# Changes to a minibinder for a THUMP domain

The target was the THUMP domain of tRNA sulfurtransferase from Aliivibrio salmonicida.

Target sequence: NQVLTAVTHTPGIHHTLEVKQTAFADMHDIYEQCLEMNREIIEGKTFCVRVKRRGTHPFTSIELERYVGGGLNQAVESAKVKLKNPDVTVKFEVENEKLNLVIAR

Starting binder sequence: SEPSFATMAAVVGGKNVIIGAPDPDDLSGEAYEEWVEDLKKEFTPEQVKEILDQYREDLEEAAEEN

Structure prediction before any mutation:
């Protein structure tokens, strides 16, 4: 497990992100890691899962988004999914065999 | 280069579902069209319409909030 800092290049806004980089076995493992990191943060709040994927995998970005987003929604009964302006954005990237979990909002 | 996806809640065929949708903060016409084609593989035309209507409603609601 590694914590990395990344700089985003969003026009008009400049952010620094902390990322936990780890391995993953499958979509369920990604879900479990996301849940562990974010369970307490999303309780009683609205949230959205944001996913990027690079490389070739046995799943698509849409399948991964549904799996993790749906999983969090089911596991944390007090949390609600909201596409725009959520209280919490749960963000991660999958790059080949590596999972980058964004720690800071 | 790579599109991002975001979680959306919708009522499809009378059921509450969670689905991946194009990230509205990084939306392109190409990403939207690809998403619609993917939806057609899993959902009926009426269900696709329900999903697209929800996406538009969510974006319009956010614009009013901001």

All structures and changes in binding described here were predicted, not measured.

## Asp23 to Arg, Glu65 to Thr

In the starting binder, the first baseline, Asp23 formed a salt bridge with target Arg50, and Glu65 grazed target Asn85. The new design was predicted to bind far worse. No reliable complex emerged, possibly because the introduced arginine repelled Arg50.

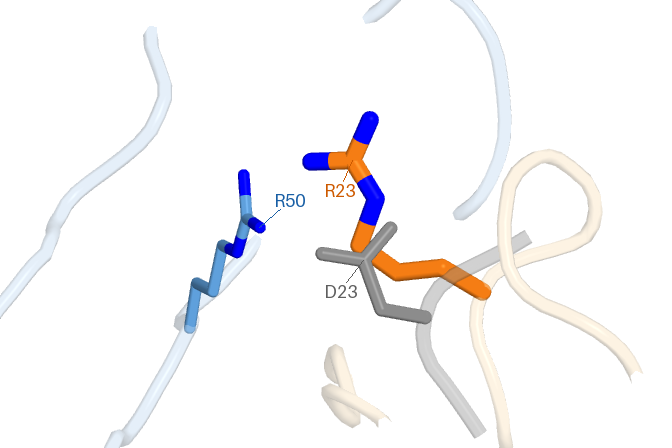
Asp23 to Arg is shown beside target Arg50, with the old side chain gray, the new one orange and the target blue. Each close-up shows one of several predicted models, with close polar atoms joined by dashes; the description keeps to bonds found in a majority of the models.

## Phe5 to Gln, Glu65 to Ile

Phe5, on the binder's first strand, lay against target Ser61, Ile62 and Glu65, while the binder's own Glu65 was peripheral. The modelled interface deteriorated. Gln5 kept the backbone hydrogen bond to target Val51 but lost Ile62, and binder Thr7 shed some contacts. A polar amide probably covered this patch less well than a hydrophobic ring.

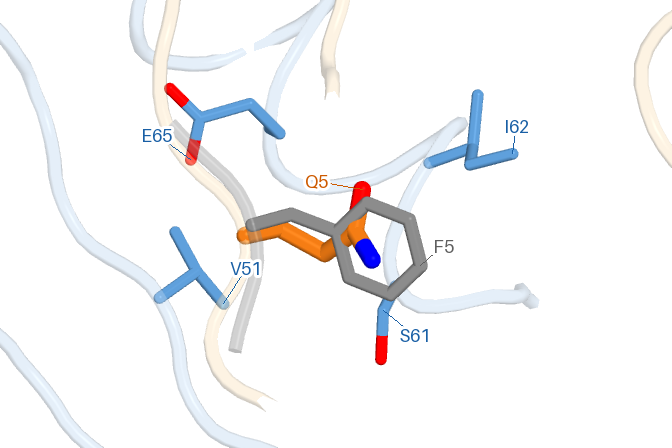
Phe5 to Gln is shown with target Val51, Ser61, Ile62 and Glu65.

## Phe5 to Tyr, Tyr55 to Ile

This design added a hydroxyl to binder Phe5 and replaced Tyr55, which rested on target Leu83. It was expected to be a much weaker binder. With no dependable pose, neither change could be singled out.

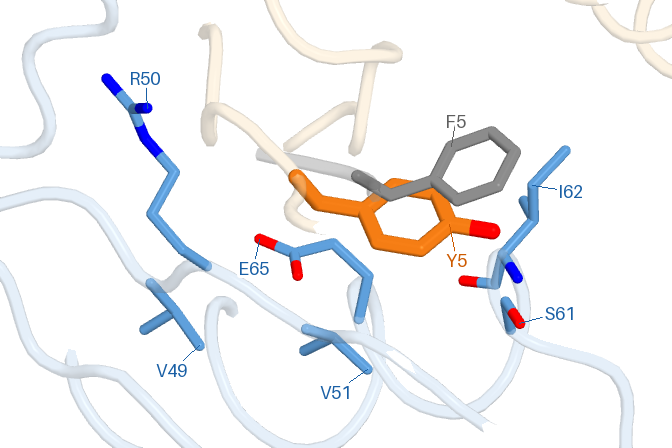
Phe5 to Tyr is overlaid on the baseline pose near target Val51, Ile62 and Glu65.

## Asp23 to Glu, Leu59 to Phe

Binder Asp23, the partner of target Arg50, was lengthened, and Leu59, which brushed target Leu83, became aromatic. The predicted effect was strongly negative. The binder could not be placed reliably despite its unchanged charge, suggesting that reach or bulk mattered.

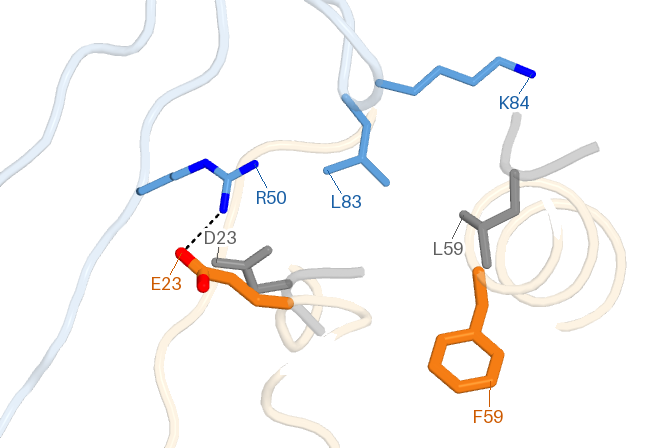
Asp23 to Glu and Leu59 to Phe appear with target Arg50, Leu83 and Lys84.

## Ile18 to Leu, Ala62 to Lys

Ile18, on the binder's second strand, touched target Gly70, Asn73 and Val81, and Ala62 met target Lys84. The changes were predicted to destabilize the complex greatly. Its geometry was uncertain, but altered branching or a lysine facing another lysine could have contributed.

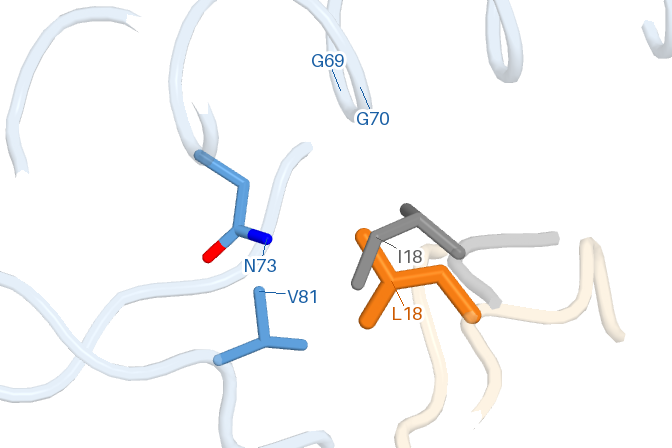
Ile18 to Leu is shown among target Gly69, Gly70, Asn73 and Val81.

## Thr7 to Val, Asn66 to Ser

Binder Thr7 hydrogen-bonded to target Glu65 and the backbone of target Val49, whereas the binder's terminal Asn66 had no lasting contact. This design was predicted to bind worse. Valine, similar in shape but lacking a hydroxyl, kept much of the packing and none of the hydrogen bonds, the likely cause of the decline.

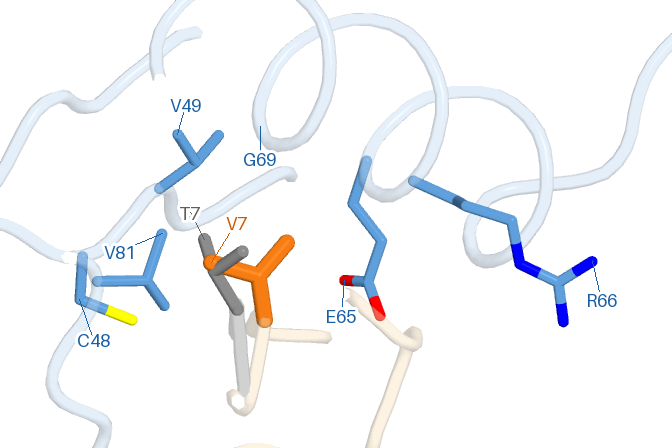
Thr7 to Val appears with target Cys48, Val49, Glu65 and Val81.

## Asp25 to Tyr, Leu59 to Phe

Aromatic rings replaced binder Asp25, which bridged target Arg50 and Lys84, and binder Leu59, at the edge of target Leu83. The modelled interface deteriorated sharply. No credible pose remained, perhaps because tyrosine could not supply the negative charge.

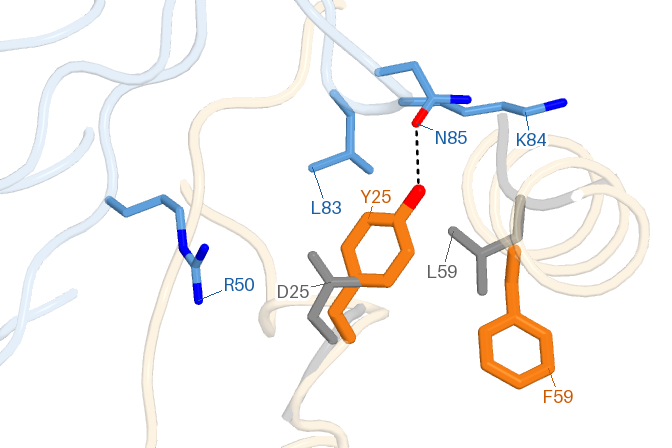
Asp25 to Tyr and Leu59 to Phe appear with target Arg50, Leu83 and Lys84.

## Thr7 to Asn, Ile18 to Ala

Binder Thr7 and Ile18 both leaned on target Val81. Replacing them was expected to give a far weaker binder. The pose was unresolved, though a mismatched amide or a gap left by alanine was a plausible cause.

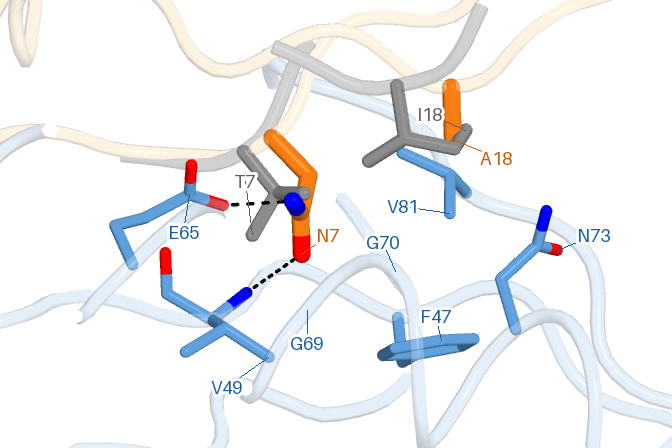
Thr7 to Asn and Ile18 to Ala appear with target Val49, Glu65, Asn73 and Val81.

## Glu2 to Asp, Asp38 to Gln

Binder Glu2 lay against target Arg54, and binder Asp38 against target Ile62. The design was predicted to bind better and became the baseline. Asp2 formed a salt bridge with Arg54 and also touched target Arg53, while Gln38 stayed on Ile62. Either the new ion pair or the removal of charge beside a hydrophobic residue may have helped.

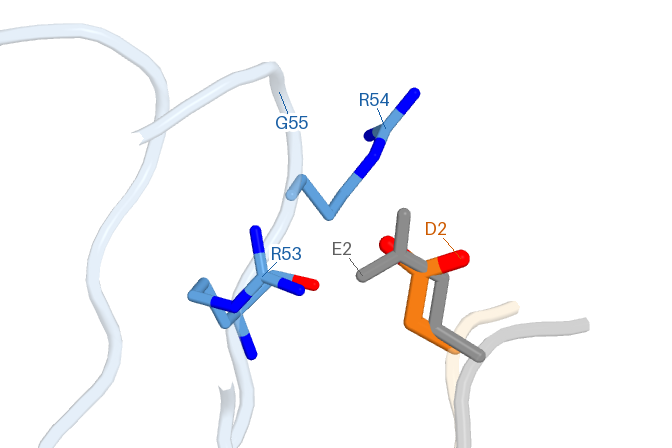
Glu2 to Asp is shown beside target Arg53, Arg54 and Gly55.

## Ile18 to Ala, Asp23 to Glu

This design trimmed binder Ile18, next to target Val81, and extended Asp23, paired with target Arg50. The predicted effect was large and negative. No trustworthy pose was found, as in the earlier designs containing either change.

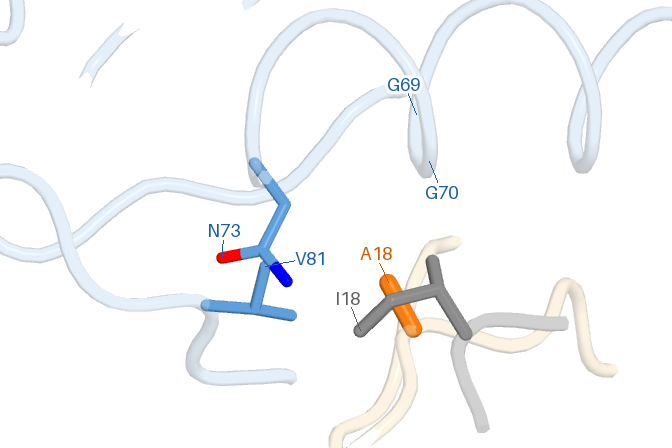
Ile18 to Ala appears with target Gly69, Gly70, Asn73 and Val81.

## Thr7 to Ser, Glu42 to Gln

Binder Thr7, nestled against target Cys48, Gly69 and Val81, gave up a methyl group, and binder Glu42, salt-bridged to target Arg66, became neutral. The pair was predicted to destabilize the complex severely. The binder's placement was uncertain even with the hydroxyl kept, implying a role for the methyl, the charge or both.

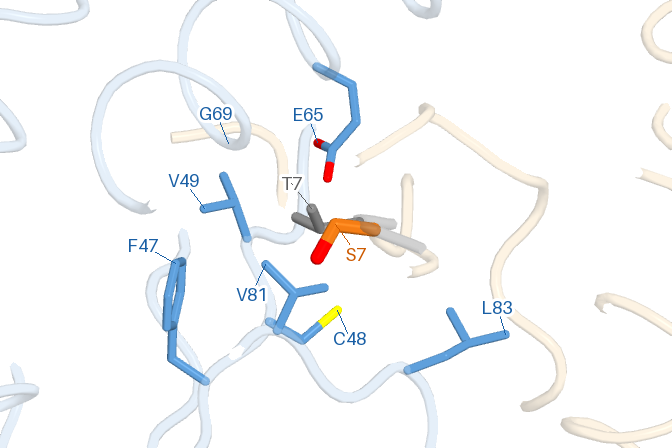
Thr7 to Ser is overlaid on the baseline pose near target Cys48, Val49, Glu65 and Val81.

## Thr7 to His, Asp25 to Trp

Rings replaced binder Thr7, bonded to target Val49, and binder Asp25, paired with target Arg50 and Lys84. A much weaker binder was expected. No clear pose emerged, perhaps owing to crowding and lost salt bridges.

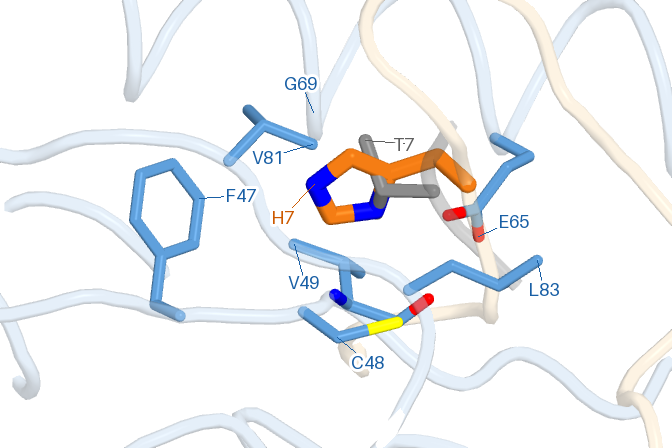
Thr7 to His is overlaid on the baseline pose near target Val49, Glu65 and Gly69.

## Gly20 to Pro, Asp58 to Gln

Binder Gly20 only skimmed target Ile62, Glu65 and Arg66, and binder Asp58 touched target Leu83. The modelled interface improved greatly, making this design the baseline. Pro20 settled against those helix residues, while Gln58 made only glancing contact.

Elsewhere, binder Ser4 gained a hydrogen bond to the backbone of target Val51, and binder Asp26 a salt bridge with target Lys52. Binder Glu34 replaced Trp35 against target Ile62. Proline probably filled space that glycine had left empty, although its effect was not separated from that of Gln58.

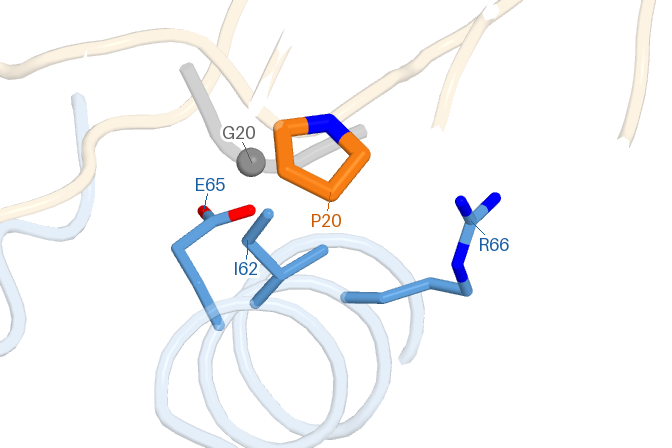
Gly20 to Pro is shown with target Ile62, Glu65 and Arg66.

## Asp26 to Asn, Ala62 to Gly

Binder Asp26 paired with target Lys52, and Ala62 rested on target Lys84. Predicted binding was essentially unchanged, and the baseline stayed. Both contacts faded, but binder Glu65 gained a salt bridge with target Lys82, which may have compensated.

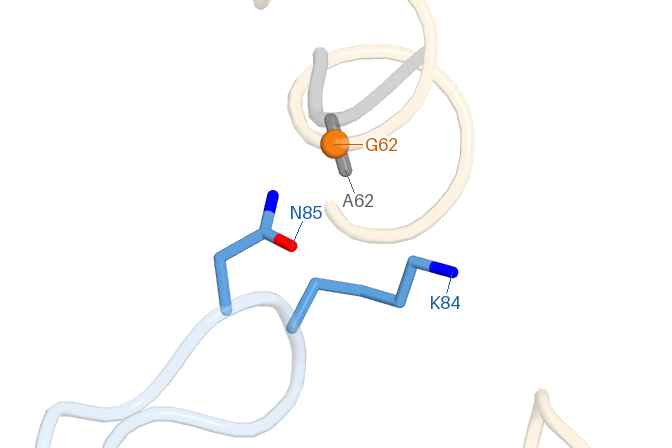
Ala62 to Gly appears beside target Lys84 and Asn85.

## Asp25 to Glu, Asp26 to Trp

In the binder's loop, Asp25 engaged target Arg50 and Lys84, and Asp26 engaged target Lys52. The predicted effect was negative. Glu25 still touched Arg50 but bridged only to Lys84, and Trp26 hardly met Lys52. These losses apparently outweighed a new salt bridge between binder Asp2 and target Arg53.

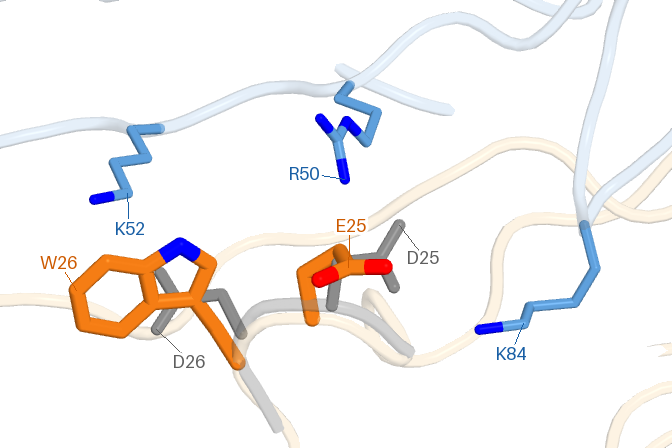
Asp25 to Glu and Asp26 to Trp appear with target Arg50, Lys52 and Lys84.

## Thr7 to Leu, Pro20 to Arg

Binder Thr7 and Pro20 both contacted the target helix bearing Glu65 and Arg66. The design was predicted to bind much worse. It had no reliable pose, possibly because leucine lacked the hydroxyl or arginine brought bulk and like charge near Arg66.

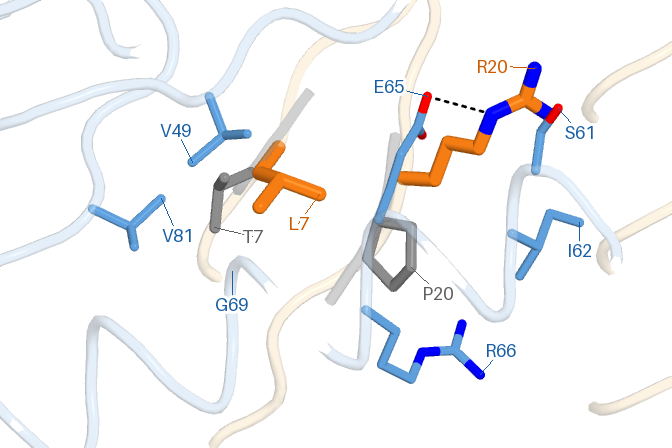
Thr7 to Leu and Pro20 to Arg appear with target Val49, Ile62, Glu65 and Arg66.

## Ser4 to Leu, Met8 to Trp

Binder Ser4 hydrogen-bonded to target Val51, and Met8 lay on target Leu83. The changes were predicted to destabilize the complex markedly. Without a dependable structure, a lost hydrogen bond and an oversized ring remained only possible explanations.

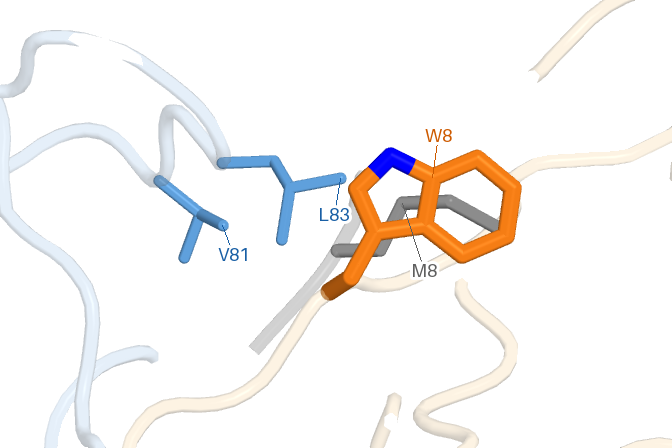
Met8 to Trp is overlaid on the baseline pose near target Val81 and Leu83.

## The final design

The best design carried Glu2 to Asp, Gly20 to Pro, Asp38 to Gln and Asp58 to Gln. It was predicted to bind far better than the start, with a confidently modelled interface.

Final sequence: SDPSFATMAAVVGGKNVIIPAPDPDDLSGEAYEEWVEQLKKEFTPEQVKEILDQYREQLEEAAEEN

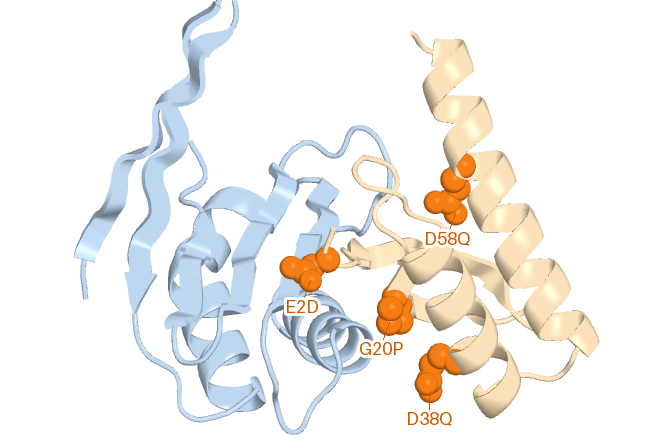
The final complex is shown with the target pale blue, the binder pale orange and the changed side chains as orange spheres.

## What the predictions favored

The predictions favored a binder strand paired with the backbone of target Val49 and Val51, carrying a hydrophobic ring at position 5 and threonine's hydroxyl and methyl at 7. Nonpolar binder residues surrounded it: Ile18 on target Val81, compact Pro20 on the target helix, and Met8 with Tyr55 on target Leu83.

The target's basic residues were best met by binder acids, with Asp2 facing Arg54, Asp23 and Asp25 sharing Arg50, Asp25 also reaching Lys84, and Glu42 facing Arg66. Neutral glutamines were accepted at binder positions 38 and 58, beside hydrophobic target residues.

Because changes came in pairs, individual preferences remained inferences. The predictions argued against replacing binder Phe5, Thr7 or Ile18, lengthening or removing the acids at 23 and 25, and adding bulk at 4, 8 or 20.